The target is the bacterial large ribosomal subunit protein bL17.

Target sequence: MRHRLAHRKLNRDSAGRKALLRGLATQLIEYGTVVTTIERAKELRKVVEPLVALARVDSVNNRRSAAATLYSKKSVGDLFSRVAPANATRQGGYTRILKLGLRPGDNARRAIIEFVEPTAIKAAETTAPVAAN

Starting binder sequence: GFEKIIKEGLKEIKKTVRFFKKQMEGQSEEDKEIIRKVFIRKLKEMKKEFERELEEELKKEQQ

In silico complex, binder last:
């Protein structure tokens, strides 16, 4: 069952995939949108949406847990200060995937993954100005 | 105050523009157009946040 190097080194692919997904998660949280392959976007969703749920409670332990996945202090801060508050009323479904076109010789279809809610808004107060005119 | 809000906001816009330009590298012209539309929407979100922050700061100074 287990083989040395003759098999497709799934553990190497797995570790590389994990590192790639962590980088994509960092970028998605910082910028709100990322372009990648559709398969990576689906896997990225599985990484990011639990982080958003975790960030609903802002604690030292939760920030430390997020920092185990995210590569930068800025992305951890963004997760807790902008992303989670923007999704405070949702129970999952924080991201959407928009398909892009296929290209000749490219078997991996591209996609945009982004947060459904605007994430540029900093914490808590959601009051919009009333349009008087 | 206002200077801090403007300075931080311009920094965020510049980083976001740089990031999106990189995201468009190597994409087809059709896909670049779609990505550009998403990028413009993101910029509109950032503008709305700046307006909110500035209005909040103005309310504080009026009190």
């Amino acid at each position: 069952m287990r083989h040395r190097l003759a098999h497709r080194k799934l553990n190497r692919d797995s570790a590389g995939r994990k590192a790639l997904l962590r980088g994509l998660a960092t970028q998605l949280i910082e910028y709100g949108t990322v372009v990648t392959t559709i398969e990576r976007a689906k896997e990225l969703r599985k990484v990011v949406e639990p982080l958003v749920a975790l960030a609903r409670v802002d604690s030292v332990n939760n920030r430390r847990s997020a920092a185990a996945t995210l590569y930068s202090k800025k992305s951890v801060g963004d997760l807790f200060s902008r992303v989670a508050p923007a999704n405070a009323t949702r129970q999952g479904g924080y991201t959407r995937i928009l398909k892009l076109g296929l290209r000749p010789g490219d078997n991996a279809r591209r996609a945009i993954i982004e947060f459904v809610e605007p994430t540029a808004i900093k914490a808590a107060e959601t009051t919009a100005p009333v349009a008087a005119n | 105050g206002f200077e801090k809000i403007i300075k931080e906001g311009l920094k965020e816009i510049k980083k976001t523009v740089r990031f999106f330009k990189k995201q468009m590298e190597g994409q087809s012209e059709e896909d670049k157009e779609i990505i550009r539309k998403v990028f413009i929407r993101k910029l509109k979100e950032m503008k709305k946040e700046f307006e909110r922050e500035l209005e909040e700061e103005l309310k504080k100074e009026q009190q």

Every structure and binding effect here comes from computation, not measurement.

We begin with F19H/I35L/K42R/E53K. In the starting binder, F19 lies against target Q27 and Y31, and I35 against target V35, L100 and I112. K42 grazes the target around Y31, and E53 forms a salt bridge with target K122.

Predicted affinity decreases sharply, and no reliable binding pose emerges. Reversing the charge opposite target K122 could be costly, but we cannot separate the four substitutions. The starting design remains the current lead.

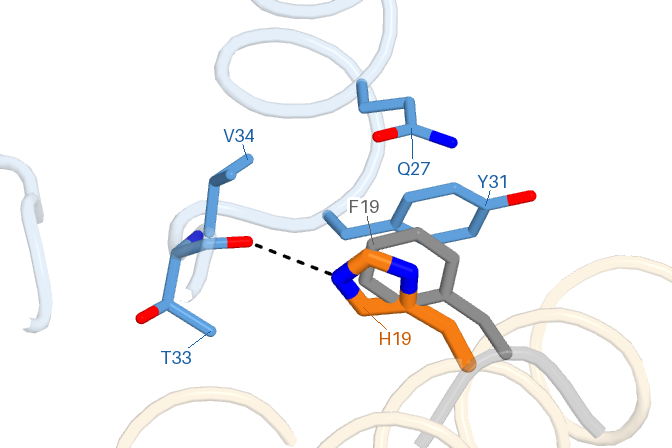
F19H beside target Q27, Y31 and T33, with the old side chain gray, the new one orange and target residues blue. Here and below, any dashes link polar atoms that lie close in one sampled model; only those that persist from model to model count as bonds in the text.

The next mutant is F19H/V38S. It repeats the helix 1 substitution beside target Q27 and Y31, and changes a helix 2 valine that rests on target T33 and I112.

Predicted affinity increases, and this becomes the current lead. H19 keeps the ring's packing and adds a hydrogen bond to the backbone of target T33. S38 still touches T33 and hydrogen-bonds to target E114. Adding polar bonds while retaining packing plausibly helps, though neither substitution is tested alone. The pose also shifts: the backbone of binder G26 bonds to target R103, binder I34 moves from target L100 to I112, and binder I35 leaves L100.

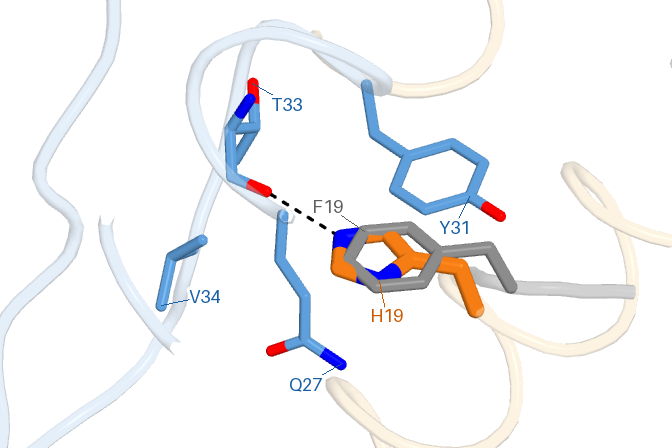
F19H with target Q27, Y31, T33 and V34.

On that background, consider E12Q/F20T/K42Y/E51N. Binder E12 pairs with target K74, and F20 covers target T33. K42 touches target Y31 and bonds to the backbone of target E30, while E51 has no stable partner.

We get a large decrease in predicted affinity, with no dependable pose. Losing a salt bridge and an aromatic contact may both contribute.

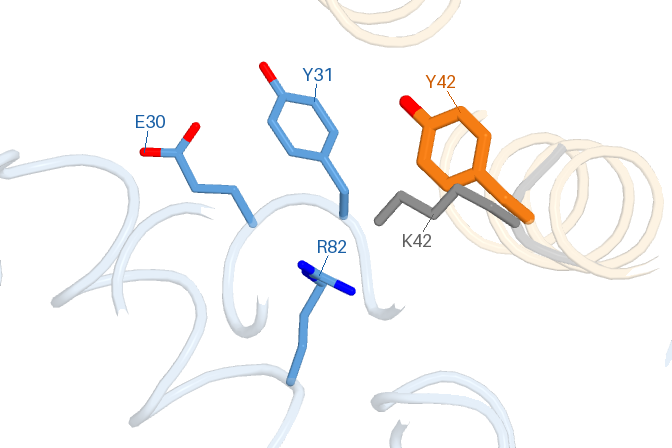
K42Y overlaid on the lead's pose, near target E30, Y31 and R82.

F20W/K48F enlarges the binder's ring on target T33 and puts another ring in place of a lysine that touches target I121.

Predicted affinity decreases steeply, and the binder cannot be placed with confidence. Tryptophan may be too bulky here, but we have no contacts to check that against.

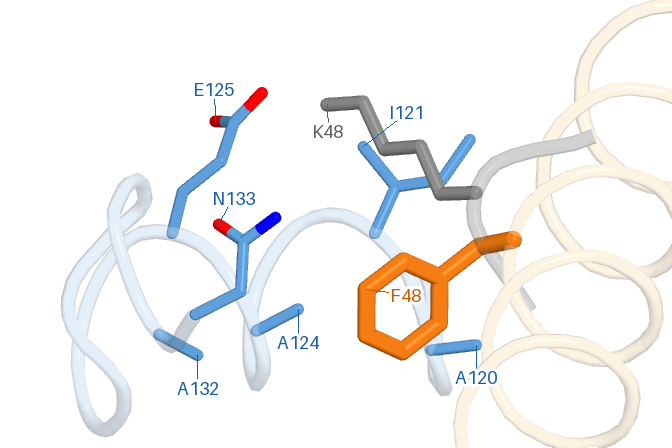
K48F with target A120, I121, A124 and E125.

Now take K15R/F20L/R41P/E49D. Binder K15 leans on target Y31, and F20 on target T33. R41 hydrogen-bonds to the backbone of target F115 and V116, and E49 forms a salt bridge with target R82.

The result is a large decrease in predicted affinity and an uncertain pose. Proline is a natural suspect, since it cannot make arginine's hydrogen bonds and tends to disrupt a helix.

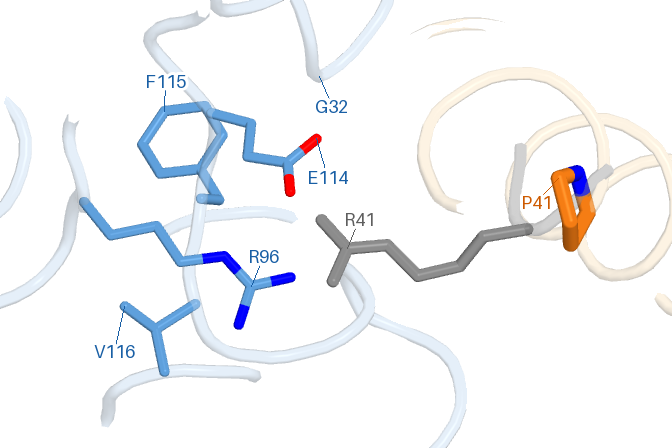
R41P overlaid on the lead's pose, near target R96, F115 and V116.

In H19S/D31E/I35W/E51D, we replace the histidine on target Q27 and Y31, and the isoleucine on target V35 and I112. Binder D31 touches target L100 and bonds to the backbone of target G101; E51 makes no lasting contact.

Predicted affinity decreases greatly, leaving no trustworthy pose. Serine may give up too much packing, and tryptophan may crowd the target's strands.

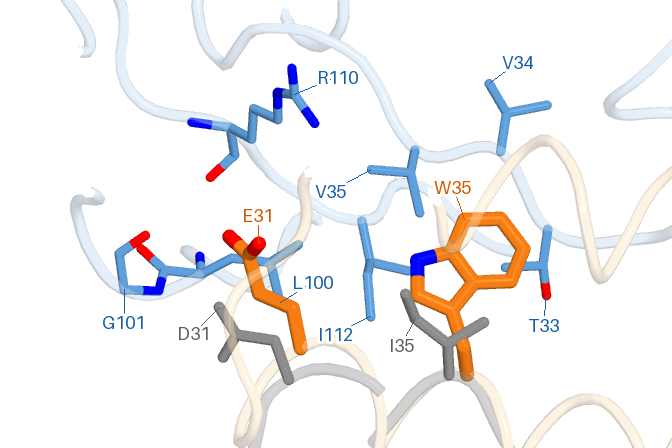
D31E/I35W overlaid on the lead's pose, near target V35, L100, G101 and I112.

What about K4Q/K15R? Both sit in binder helix 1, where K4 has no steady partner and K15 rests on target Y31.

Predicted affinity is essentially unchanged, so we keep the current lead. Q4 stays out of the interface and R15 still meets Y31, suggesting that either long, positive side chain can supply this contact.

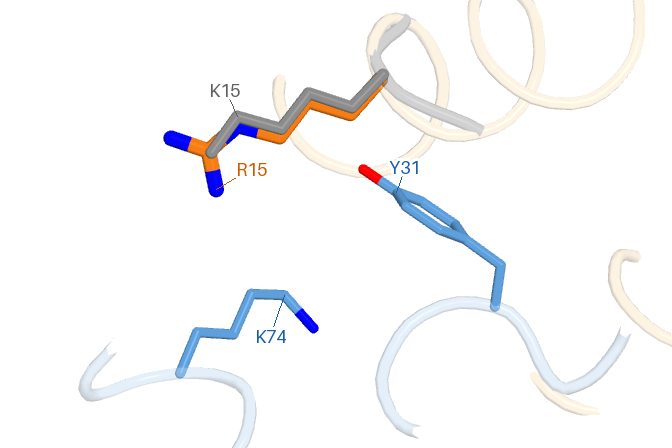
K15R beside target Y31 and K74.

F20R/I34K/S38D/R41N changes the binder's hydrophobic contacts with target T33 and I112, the serine bonded to target E114, and the arginine bonded to the target backbone at F115 and V116.

Here predicted affinity decreases sharply, and no pose is convincing. Aspartate would probably repel E114, and charges are generally costly to bury where nonpolar groups used to sit.

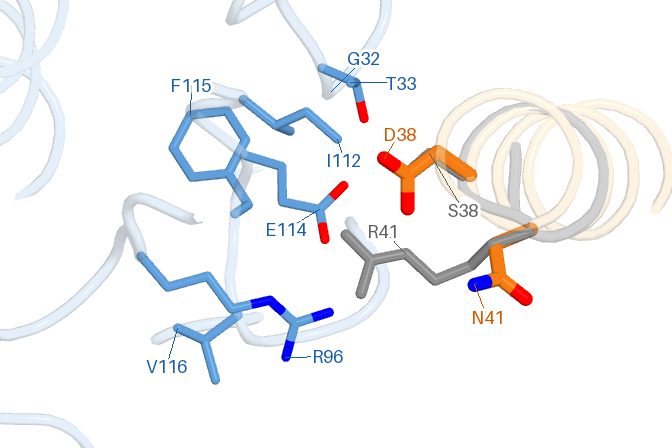
S38D/R41N overlaid on the lead's pose, near target T33, E114, F115 and V116.

We turn to E12P/E25N/R41K/E45D. Binder E12 pairs with target K74, and E25, in the loop, brushes target R110. R41 holds the target backbone at F115 and V116, while E45 lies against target P118 and T119 and hydrogen-bonds to the latter.

Predicted affinity decreases by a wide margin. In a shifted pose, P12, N25 and K41 have no steady contacts, D45 only grazes P118, and binder K15 and T16 leave target Y31. The substitutions at 41 and 45 preserve charge, so reach and hydrogen-bond geometry may matter there, although proline could also be distorting helix 1.

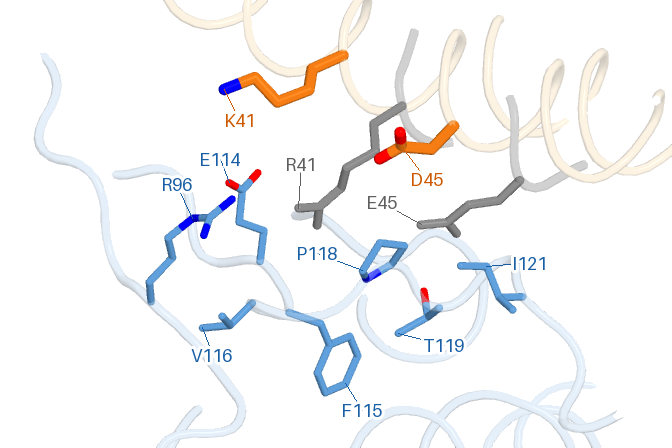
R41K/E45D with target F115, V116, P118 and T119.

D31L/R41F puts hydrophobic groups at two helix 2 positions that bond to the target backbone, D31 at G101 and R41 at F115 and V116.

A large decrease in predicted affinity follows, without a reliable pose. Neither new side chain can make those hydrogen bonds, which is a likely reason.

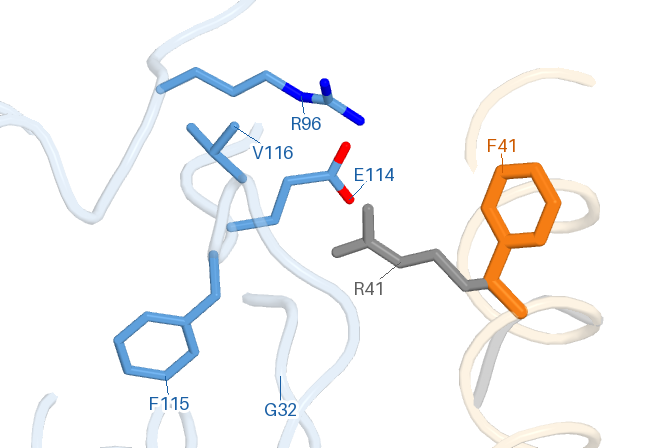
R41F overlaid on the lead's pose, near target R96, F115 and V116.

Next comes I34V/I35N/K42R/E45M. Both binder isoleucines touch target I112, and I35 also meets target V35. K42 contacts target E30 and Y31, and E45 bonds to target T119.

Predicted affinity decreases heavily, and the binder's placement is unresolved. Asparagine probably suits the hydrophobic patch poorly, and methionine cannot reproduce glutamate's hydrogen bonds.

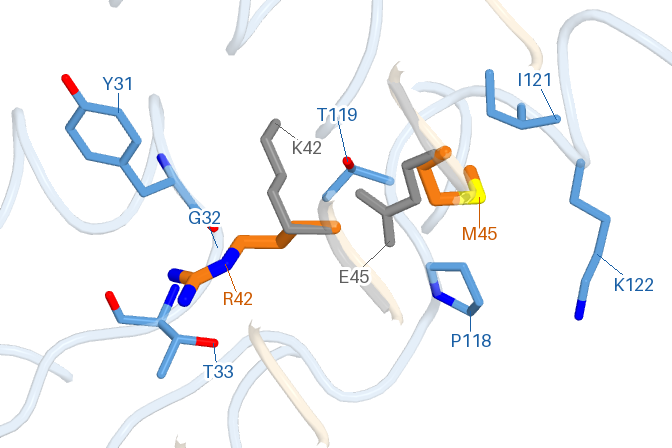
K42R/E45M overlaid on the lead's pose, near target Y31, P118 and T119.

With Q23V/D31W/K42W/K48I, we replace a glutamine that both touches target V35 and bonds to its backbone. Binder D31 and K42 bond to the target backbone at G101 and E30, respectively, and K48 touches target I121.

This mutant shows a steep decrease in predicted affinity and no credible pose. Lost backbone bonds and two bulky tryptophans are both plausible causes.

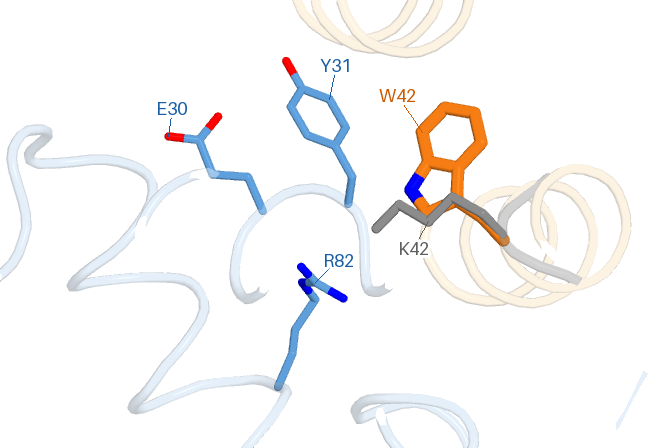
K42W overlaid on the lead's pose, near target E30, Y31 and R82.

F20Q/E49R alters the binder's phenylalanine on target T33 and its glutamate paired with target R82.

Predicted affinity decreases strongly. Q20 has no stable contact, and R49 touches target R82 and A120, setting like charges together where the salt bridge was. Binder I34 and I35 regain target L100, but K15 loses target Y31. The missing ring, the charge reversal or both could be responsible.

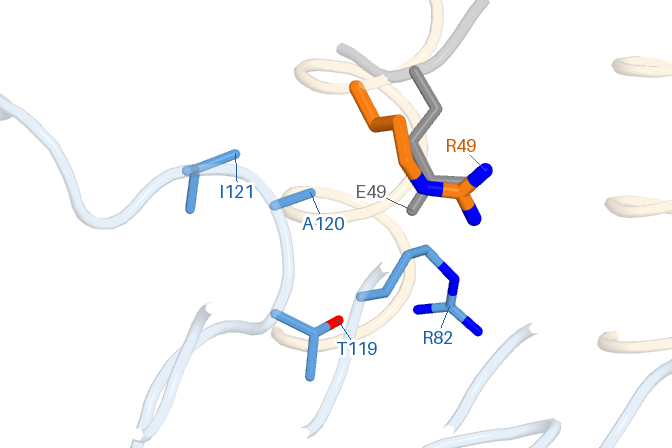
E49R beside target R82 and A120.

H19Y/Q23L/G26W/Q27Y takes us from helix 1 into the binder's loop. H19 and Q23 bond to the target backbone at T33 and V35, respectively. The G26 backbone bonds to target R103, and binder Q27 only skims the target around L100.

The decrease in predicted affinity is large, and no pose can be trusted. Leucine cannot keep glutamine's hydrogen bond, and replacing glycine may restrict the loop's shape.

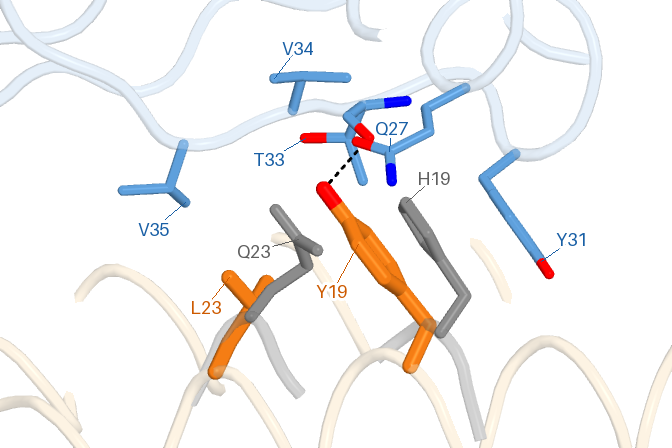
H19Y/Q23L with target Q27, Y31, T33 and V35.

Now consider Q27L/I35L/K42R/K48A. Binder Q27 skims target L100, I35 sits on target V35 and I112, K42 contacts target E30 and Y31, and K48 touches target I121.

Predicted affinity increases, and we carry all four substitutions into the current lead. L27 settles against target L100, and L35 keeps both hydrophobic partners. R42 stays on target Y31, still near target R82, but lacks the bond to E30; A48 merely grazes target A120. The new leucine contact at 27 is an appealing explanation, though it is not isolated.

Notice that F19H, I35L and K42R all appeared in our first mutant. That casts suspicion on E53K there, although the backgrounds differ.

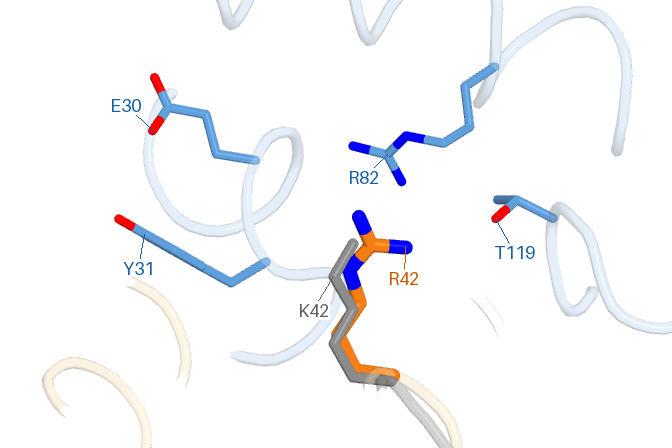
K42R with target E30, Y31, R82 and T119.

From here, E12Q/R42M neutralizes two binder charges: the glutamate paired with target K74, and the arginine lying on target Y31 near target R82.

Predicted affinity decreases sharply. Q12 and M42 keep their packing, and the backbone of binder G26 gains a bond to target R110, but the K74 salt bridge is gone. That loss may outweigh any relief of repulsion near R82, or methionine may carry a cost of its own.

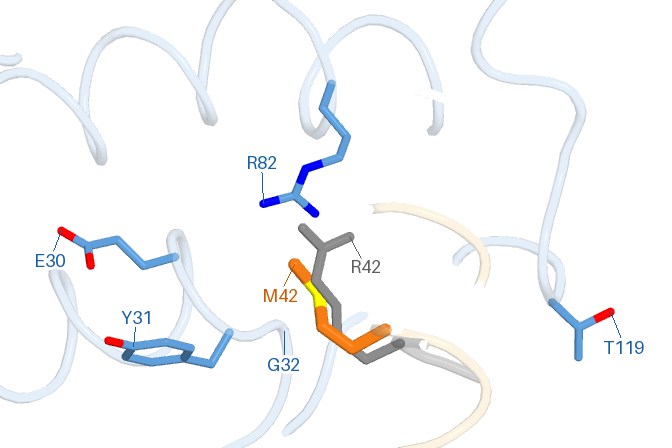
R42M beside target E30, Y31 and R82.

I13V/R52A shortens one side chain in each binder helix, neither in steady contact with the target.

Predicted affinity stays about level, and the current lead is retained. V13 and A52 also make no lasting contact, which probably explains the tolerance. The bond from binder G26 to target R103 disappears at no evident cost.

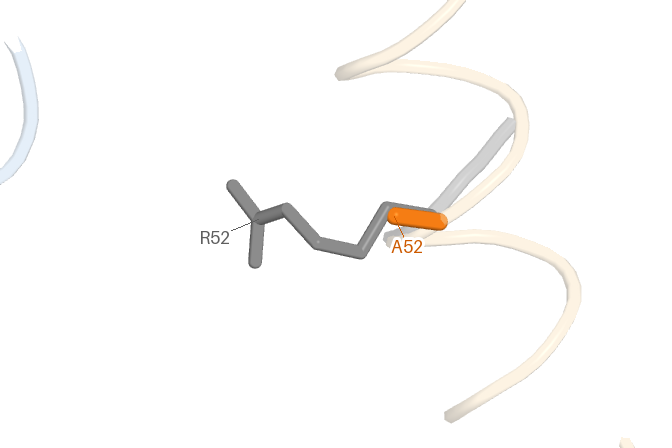
R52A, with no target residue near enough to be drawn.

Our best design, then, is F19H/Q27L/I35L/V38S/K42R/K48A, with a confidently modelled interface and a large increase in predicted affinity over the start.

Final binder sequence: GFEKIIKEGLKEIKKTVRHFKKQMEGLSEEDKEILRKSFIRRLKEMKAEFERELEEELKKEQQ

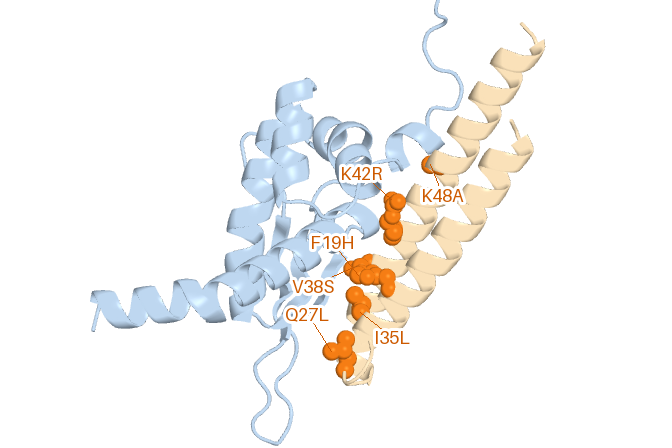
The final complex, with the target pale blue, the binder pale orange and the side chains that differ from the start as orange spheres.

So what does this target want? The predictions favor moderately sized hydrophobic side chains over its strands and neighboring loop: binder L27 on target L100, I34 and L35 on target I112, L35 also on target V35, and F20 on target T33. Long side chains at binder positions 15 and 42 rest on target Y31, and lysine or arginine can serve at either.

Around this packing, they favor polar groups with the right reach. Binder H19, Q23, D31 and R41 bond to the target backbone, the small S38 bonds to target E114, and E45 bonds to target T119. Glutamates at binder positions 12 and 49 complement target K74 and R82.

The predictions argue against removing those salt bridges, shortening side chains at 41 and 45, trading backbone-bonding groups for hydrophobic ones, putting proline in the helices, or loading the interface with tryptophan. Because every mutant combines substitutions, each of these preferences remains an inference.